Designing an antibody Fv against beta-phosphoglucomutase

The target is Streptococcus beta-phosphoglucomutase, an enzyme that interconverts beta-glucose 1-phosphate and glucose 6-phosphate. The sequence used here may be just one domain of the protein.

Target sequence: MKGFLFDLDGVIADTASYHFAAWQKLVASHFQKSLPNKLEEATKGVSREDSLKVILNYLNISVTEDEFQKLLDEKISYTLLLWRD

Starting Fv: VH: QVQLQQSGAELVRPGTSVKMSCKAAGYIFTDNDMGWIKQRPGHGLEWIGDIKPKNGKTNYNEKFKVKATLTADTSSVTAYMQLSSLTSEDSAIYYCTRVMSGQFDYWGQGTLVTVSA VL: DIVMTQSPSSLAMSVGQKVTLSCKSSQSLFDEKDPINYLAWYQQKPGQSPKMLVYFVPILASGVPDRFIGSGSGTDFTLTISSVQAEDLADYFCQQSLGGRVTFGAGTKLELK

In silico complex, binder last:
Amino acid sequence: MKGFLFDLDGVIADTASYHFAAWQKLVASHFQKSLPNKLEEATKGVSREDSLKVILNYLNISVTEDEFQKLLDEKISYTLLLWRD
Amino acid sequence: QVQLQQSGAELVRPGTSVKMSCKAAGYIFTDNDMGWIKQRPGHGLEWIGDIKPKNGKTNYNEKFKVKATLTADTSSVTAYMQLSSLTSEDSAIYYCTRVMSGQFDYWGQGTLVTVSA
Amino acid sequence: DIVMTQSPSSLAMSVGQKVTLSCKSSQSLFDEKDPINYLAWYQQKPGQSPKMLVYFVPILASGVPDRFIGSGSGTDFTLTISSVQAEDLADYFCQQSLGGRVTFGAGTKLELK
């Protein structure tokens, strides 16, 4: 679900920026490539599964179904780490 | 599901104006610009311009800057295009379309405008 | 404005054949600052509105069959249909969006034999 985060001061934060930063870190870690910031717009309001499809299409990378699921799971971990900071 | 519902066909006289509508549904209207595209047989697709529903800011193709006026009403979730000083060259199908980073990911069904003497 | 040139203007094919459509731009559509080709492909079936197939070549739009393959970079782009189906009878348009100004190619009409 796309949404906004509230910190302790009640300031609204766009969770989409954390999600895309997590994708950027995942791609750098697994593929040693970078995602251009412009792709954030293509992933806004898109499911985690569909966002990964967009990213793999952009990178011209094929993965097995098992690898696809592992990437989805690992992305959640990056999102949580970035949110904590 | 994203839907763009356009107003019905228009049969109009030269020298008059016409205003058509595009009602949006299935997404947050202010999250995306709304684009407008002209299609005539033998002339392909022509981009007219875009409007930001959030603040009414427009970006026009220079060819259409005098011809077309784009507006949006967030309370009715509707974008509008007015064409002025109509000529036979304005006879076309006009589409509204949702803009995603300069691309058009969802299209209305089109409004046929026929300018007849 | 950036001129978009499509070829061929029309093409007749049998179901199952591979189709390759060309789109060439008068200047590079690749943005080095954001490594993206600002090129999209649209399908328009008779009597219907256009439908986006590919954007930021080579990204496939949601719900589009993966027999549609966008490729190329810079000034030379192709749309490949790996095995043409009866429902692929349509006009195909390329579109550039570099710099916030939009232009379309004149289109390629795909007819089935």

The site runs across two largely helical stretches of the target. One includes Pro36, Asn37, Lys38, Leu39, Glu41, Ala42 and Lys44, and the other Val54, Asn57, Tyr58 and Asn60. The starting antibody meets it with CDR-L1, CDR-L2, CDR-H3 and a VL framework residue.

Antibody residues are marked VH or VL, and unmarked residues are the target's. Numbering is sequential along each chain and follows no antibody scheme. All the structures and binding outcomes here are computational estimates, and none has been measured. Each candidate is built on the current lead, initially the starting Fv.

Candidate 1. The mutations VL Y38E, VL Y55F and VL P58H arrive together. VL Tyr38 in CDR-L1 rests against the target's Lys38, framework residue VL Tyr55 lies on Ala42, and VL Pro58 in CDR-L2 only grazes Asn57 and Tyr58. In silico, the trio should raise affinity for the target, and this becomes the current lead. VL Glu38 keeps the contact with Lys38 and adds a salt bridge, VL Phe55 stays on Ala42, and VL His58 leans on Tyr58 while hydrogen bonding to the backbone of Asn57 and Tyr58. Elsewhere, VL Asp31 gains its own salt bridge to Lys38, VH Ser101 bonds to that lysine's backbone, and VL Asp34 bonds to the backbone of Asn37. VL Pro35 and VL Leu60 lose their backbone hydrogen bonds to Tyr58 and Asn57, respectively. Better charge pairing and the new bonds probably outweigh those losses, though no single mutation can take the credit.

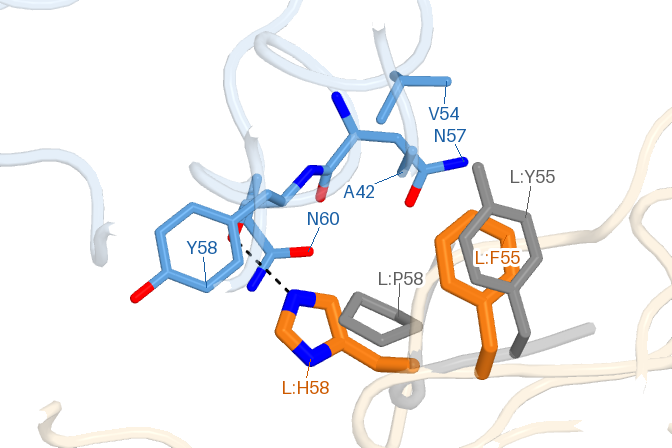
VL P58H and VL Y55F, with old side chains in gray, new ones in orange, and target residues Ala42, Val54, Asn57, Tyr58 and Asn60 in blue. The close-ups each come from a single predicted structure, whose polar contacts are dashed; some don't hold up in repeat predictions, and the text doesn't count them.

Candidate 2. This one combines VH S101E, VL D34I and the reversion VL F55Y. VH Ser101 in CDR-H3 hydrogen bonds with the target's Lys38 and Glu41, VL Asp34 in CDR-L1 lies along Pro36 to Lys38 and bonds to the backbone there, and VL Phe55 touches Ala42. When these mutations enter the current lead, predicted binding is greatly weakened, so they are dropped. No reliable bound arrangement emerges. Lost backbone bonds or repulsion between VH Glu101 and the target's Glu41 could be responsible, but the effects cannot be separated.

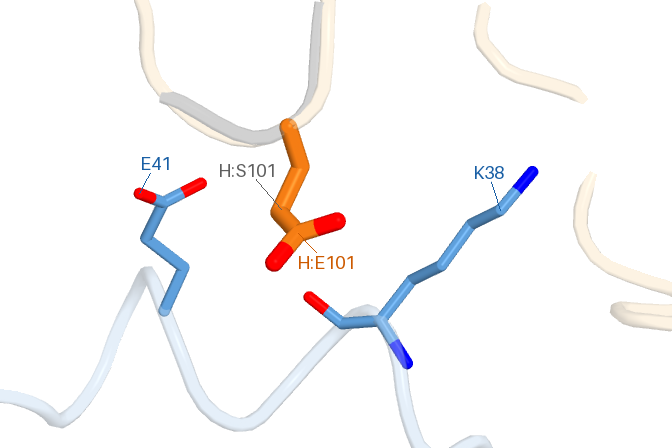
VH S101E overlaid on the earlier design's pose, beside the target's Lys38 and Glu41.

Candidate 3. VH N32F puts an aromatic ring in place of a CDR-H1 asparagine that just brushes the target's Glu41. The computed binding call is a gain, and the mutation joins the current lead. VH Phe32 settles against both Glu41 and Lys44. Although charged at their tips, these side chains have hydrocarbon stems, which likely give the ring a useful surface to cover.

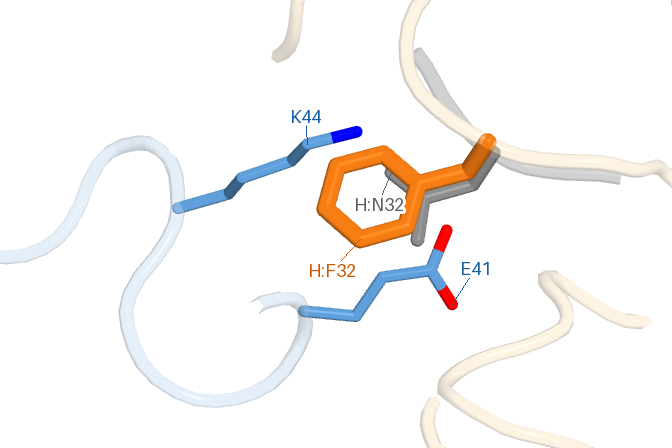
VH N32F with the target's Glu41 and Lys44.

Candidate 4. VL F56P replaces a CDR-L2 phenylalanine that sits against the target's Lys38 and Leu39. Should it be adopted, the target is expected to be held far more weakly, so the current lead stands. The antibody can no longer be placed on the target with confidence. Proline lacks the ring's reach and also constrains the backbone, and either could contribute.

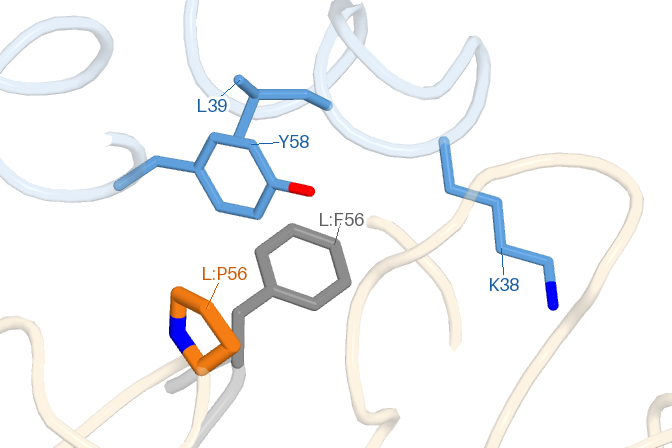
VL F56P superimposed on the earlier design's pose, near the target's Lys38 and Leu39.

Candidate 5. VL D34W changes the aspartate that touches the target's Pro36, Asn37 and Lys38 and hydrogen bonds to the backbone of the latter two. In silico, it should lower affinity sharply, and it is set aside. There is no dependable pose to inspect. A carboxylate readily accepts hydrogen bonds from backbone amides, whereas tryptophan cannot fill that role and may also crowd the spot.

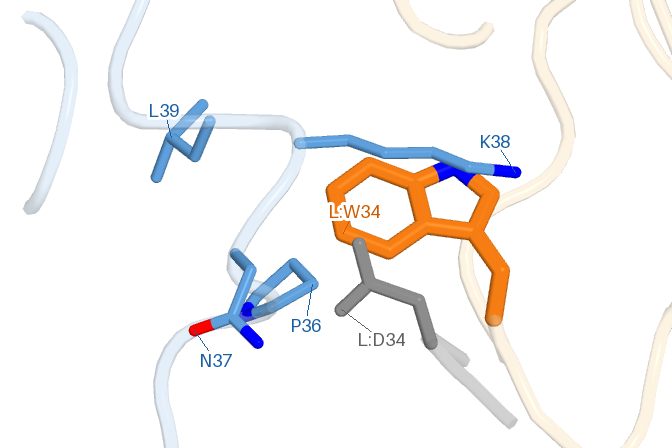
VL D34W laid onto the earlier design's pose, with the target's Pro36, Asn37, Lys38 and Leu39.

Candidate 6. VL F56W enlarges the ring that lies on the target's Lys38 and Leu39. When it is introduced into the current lead, modelled binding is severely weakened, so phenylalanine stays. The complex is too uncertain to assign new contacts. Aromatic character alone is apparently insufficient, and the larger indole may not fit the space.

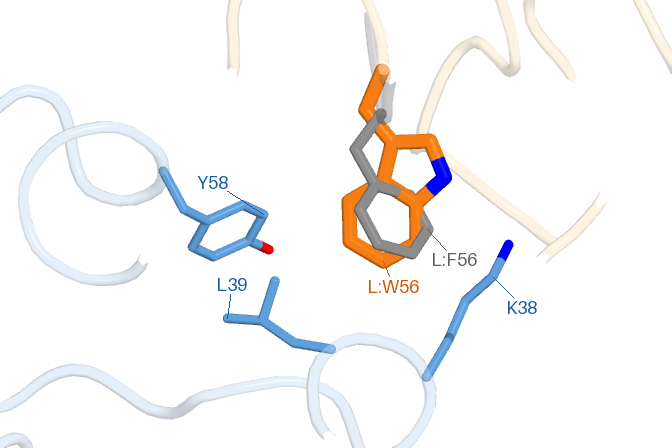
VL F56W with the target's Lys38, Leu39 and Tyr58.

Candidate 7. VL F56N trades the same phenylalanine, on the target's Lys38 and Leu39, for a small polar amide. The predicted binding call is a large loss, and the mutation is discarded. Again no convincing pose appears. Taken with proline and tryptophan, this suggests that the lysine stem and the leucine suit a nonpolar partner of about phenylalanine's size and shape.

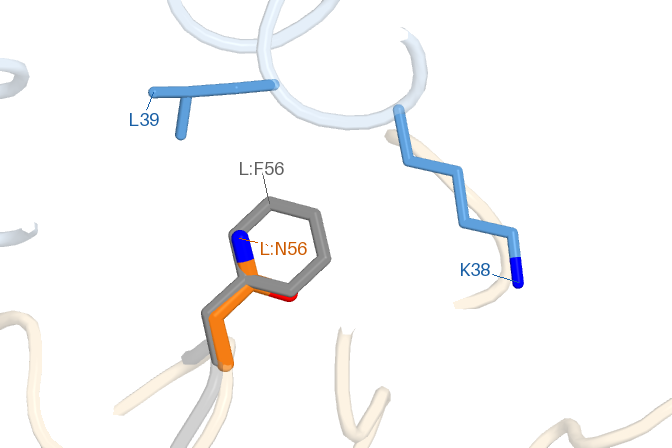
VL F56N overlaid on the earlier design's pose, next to the target's Lys38 and Leu39.

Candidate 8. VL I59V trims one carbon from a CDR-L2 isoleucine that currently contacts the target's Asn57 and Tyr58. With valine in place, the target is predicted to be held more tightly, and this becomes the current lead. VL Val59 keeps both neighbours and recovers a contact with Val54 seen in the starting Fv, while VL Leu60 regains its backbone hydrogen bond to Asn57. The smaller side chain probably lets the loop sit more snugly against the helix.

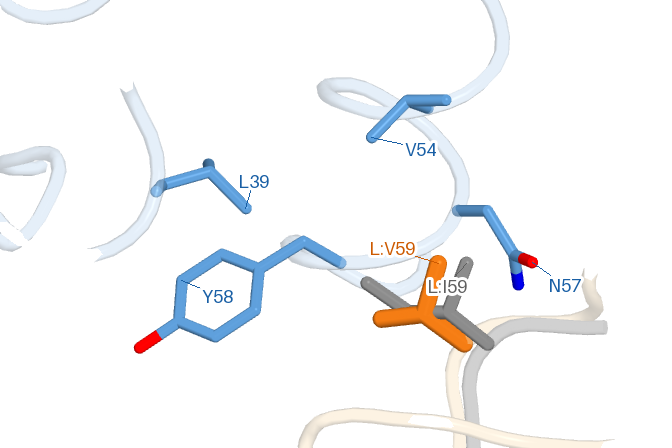
VL I59V with the target's Leu39, Val54, Asn57 and Tyr58.

Candidate 9. VL D34E lengthens the acidic side chain that lies along the target's Pro36, Asn37 and Lys38. In silico, it should not appreciably alter affinity, and the current lead keeps aspartate. VL Glu34 still bonds to the Asn37 backbone and touches Lys38, but gives up the other contacts. Keeping a carboxylate near this piece of backbone seems to preserve what matters most.

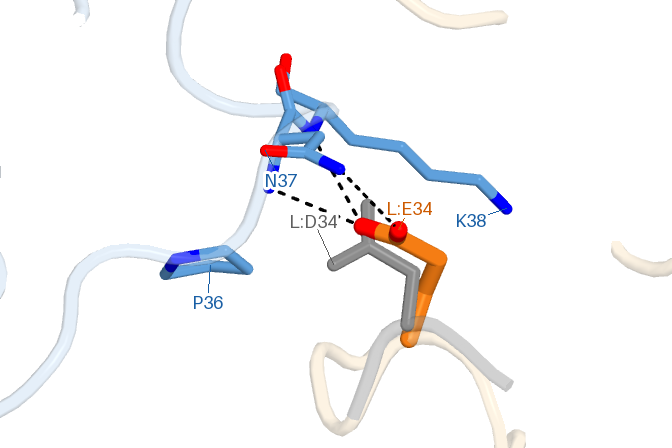
VL D34E with the target's Pro36, Asn37 and Lys38.

Candidate 10. VL D31W places tryptophan where a CDR-L1 aspartate forms a salt bridge with the target's Lys38. Once it is introduced, predicted binding is much weaker, and it is not carried forward. VL Trp31 finds no lasting contact with the target, and nearby VL Asp34 loses its hold on Pro36 and Asn37. The original aspartate likely both pairs with the lysine and helps position the loop.

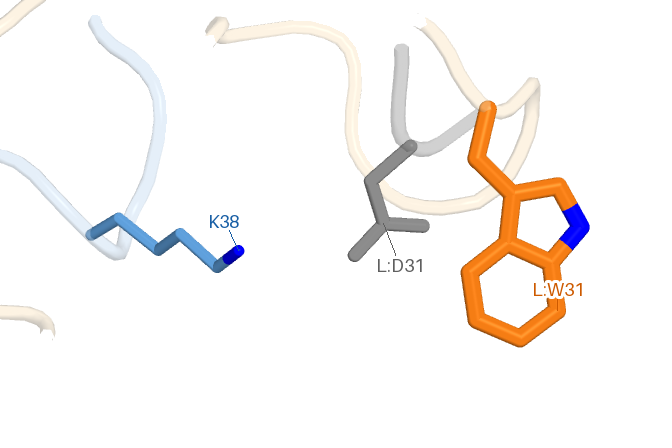
VL D31W with the target's Lys38.

Candidate 11. VH D31Y changes a CDR-H1 aspartate that rests against the target's Lys44. The computed binding call is a loss, leaving the current lead as it is. VH Tyr31 still touches Lys44, but VH Phe32 no longer does. The neighbouring rings may compete for the lysine, and removing a negative charge beside it may also cost something.

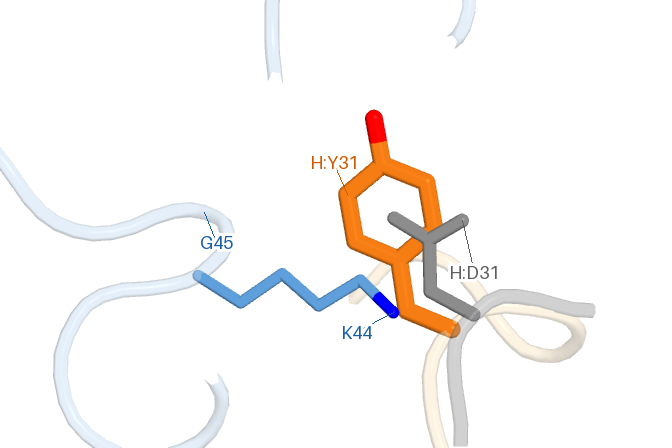
VH D31Y with the target's Lys44 and Gly45.

Candidate 12. VH Q103N shortens a CDR-H3 glutamine that has no consistent contact with the target. Should it be adopted, the target is expected to be held about equally tightly, so glutamine remains. VH Asn103 also stays off the target. Around Lys38, VH Ser101 gains packing while VL Asp34 and VL Ile36 lose it, shifts that may roughly cancel.

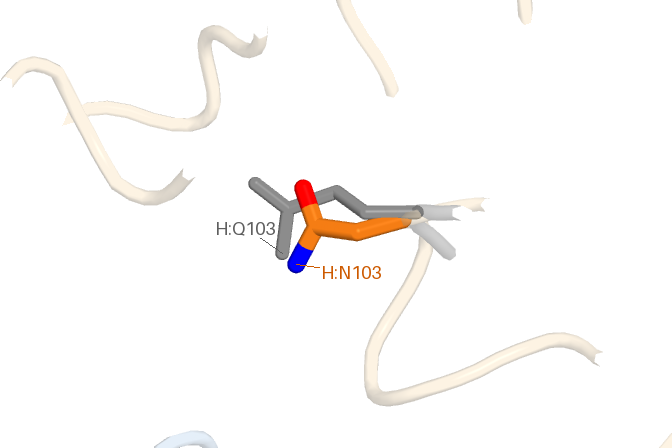
VH Q103N, with no target residue near enough to be drawn.

Candidate 13. VL H58E substitutes an acid for the histidine that leans on the target's Tyr58 and bonds to the backbone of Asn57 and Tyr58. In silico, it should lower affinity substantially, and histidine is retained. VL Glu58 hardly reaches either residue, VL Leu60 loses its bond to Asn57, and VL Asp34 no longer nestles against Pro36 and Asn37. A helix end like this one typically exposes backbone carbonyls, so the likely problem is that glutamate cannot donate hydrogen bonds to them as histidine can.

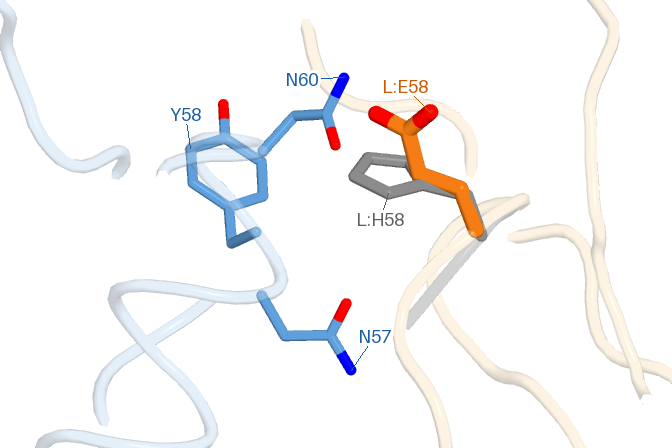
VL H58E with the target's Asn57, Tyr58 and Asn60.

Candidate 14. VH F32I, VL I36V and VL E38G each shrink a side chain. VH Phe32 covers the target's Glu41 and Lys44, VL Ile36 in CDR-L1 touches Pro36, Lys38 and Tyr58, and VL Glu38 pairs with Lys38. When all three enter the current lead, modelled binding is greatly weakened, and none is kept. VH Ile32 and VL Gly38 make no stable target contact, while VL Val36 keeps Pro36 and Tyr58 but loses Lys38. VL His58 and VL Leu60 also lose their bonds to Asn57, though VH Ser101 gains packing against Lys38 and VL Phe56 against Tyr58. Stripping partners from Lys38 is a plausible cause, but the blame cannot be pinned on one mutation.

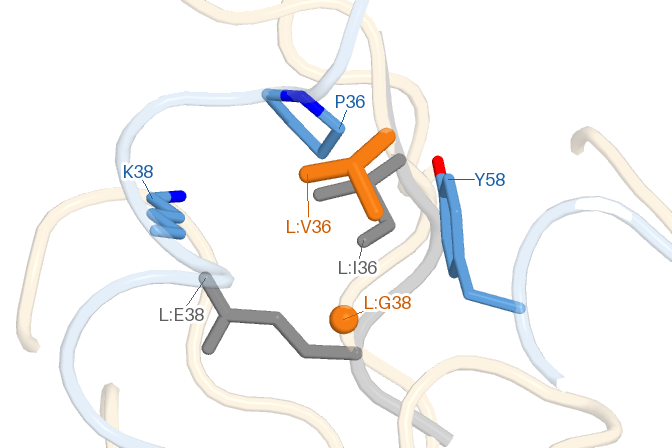
VL I36V and VL E38G with the target's Pro36, Lys38 and Tyr58.

Candidate 15. VL D34F puts a phenyl ring in place of the carboxylate that bonds to the target's backbone at Asn37 and Lys38, beside Pro36. The predicted binding call is a heavy loss, so aspartate stays. No trustworthy pose is found. With glutamate tolerated and both aromatics disfavored, this position appears to need a hydrogen bond acceptor, probably an acidic one.

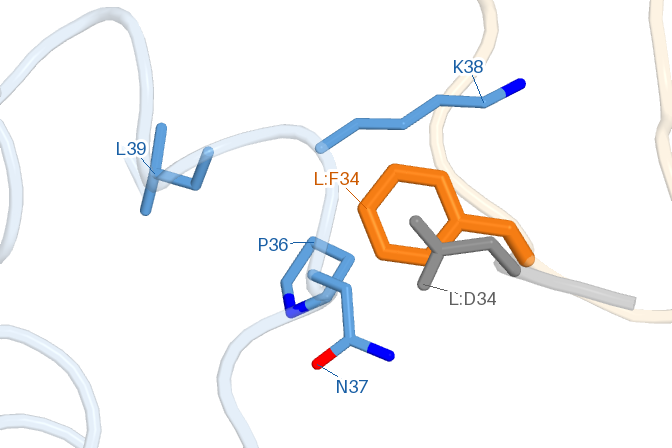
VL D34F superimposed on the earlier design's pose, with the target's Pro36, Asn37, Lys38 and Leu39.

Candidate 16. VL H58R offers a long, positively charged side chain where histidine meets the target's Asn57 and Tyr58. Should arginine be adopted, the target is predicted to be held more weakly, so the current lead is unchanged. VL Arg58 keeps the Asn57 backbone bond and the packing with Tyr58, and it both touches and hydrogen bonds to Asn60, but the Tyr58 backbone bond is gone. Being a donor may explain why it fares better than glutamate, while the compact histidine seems to match the geometry better still.

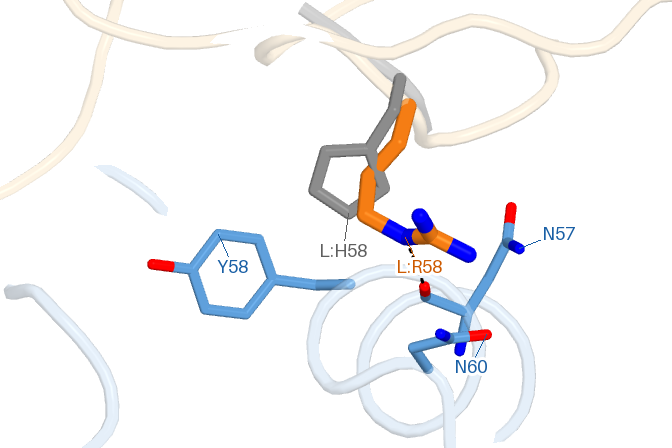
VL H58R with the target's Asn57, Tyr58 and Asn60.

Candidate 17. VH S101F replaces the serine that bonds to the target's Lys38 backbone and, through its own backbone, to Glu41. In silico, it should reduce affinity steeply, and it is dropped. The antibody's placement becomes too uncertain to interpret. Phenylalanine lacks the hydroxyl and is probably too bulky for such a close approach to the target's main chain.

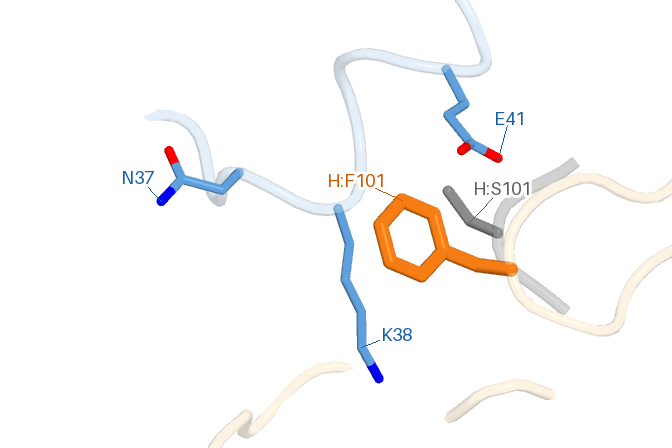
VH S101F laid onto the earlier design's pose, near the target's Asn37, Lys38 and Glu41.

The best design overall is candidate 8, which carries VH N32F together with VL Y38E, Y55F, P58H and I59V. It is predicted to bind far better than the starting Fv, although confidence in its modelled interface is only moderate.

Final Fv: VH: QVQLQQSGAELVRPGTSVKMSCKAAGYIFTDFDMGWIKQRPGHGLEWIGDIKPKNGKTNYNEKFKVKATLTADTSSVTAYMQLSSLTSEDSAIYYCTRVMSGQFDYWGQGTLVTVSA VL: DIVMTQSPSSLAMSVGQKVTLSCKSSQSLFDEKDPINELAWYQQKPGQSPKMLVFFVHVLASGVPDRFIGSGSGTDFTLTISSVQAEDLADYFCQQSLGGRVTFGAGTKLELK

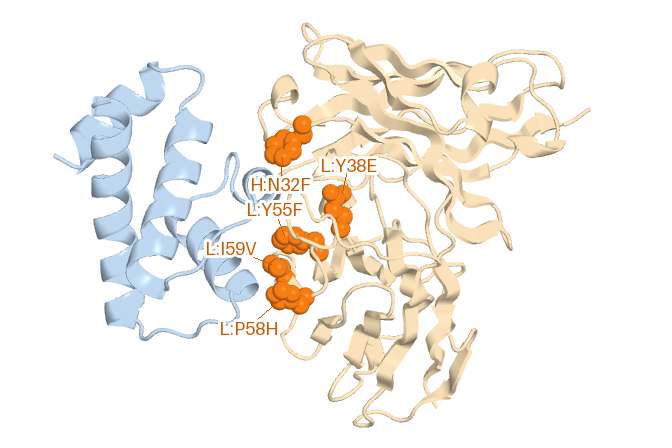
The whole final complex, with the target in pale blue, the antibody in pale orange, and side chains that differ from the start as orange spheres.

So what does this target want from a binder? The predictions favor surrounding its Lys38, with VL Asp31 and VL Glu38 pairing with the charge, VL Ile36 and VL Phe56 lying against the residue, and VH Ser101 and an acid at VL 34 bonding to the nearby backbone. Around the target's Asn57 and Tyr58, they favor a compact hydrogen bond donor, VL His58, beside a small hydrophobic residue, VL Val59. Across the target's Glu41 and Lys44 they favor the ring of VH Phe32, with aspartate preferred to tyrosine at VH 31. VH Met100 and VL Phe55 complete the modelled surface over Ala42.

The same predictions argue against bulky aromatics at VL 31, VL 34 and VH 101, against proline, tryptophan or asparagine at VL 56, and against glutamate or, less strongly, arginine at VL 58. A new ring is favored where the old residue was scarcely engaged, and disfavored wherever it displaces a salt bridge or a hydrogen bond to the target's backbone.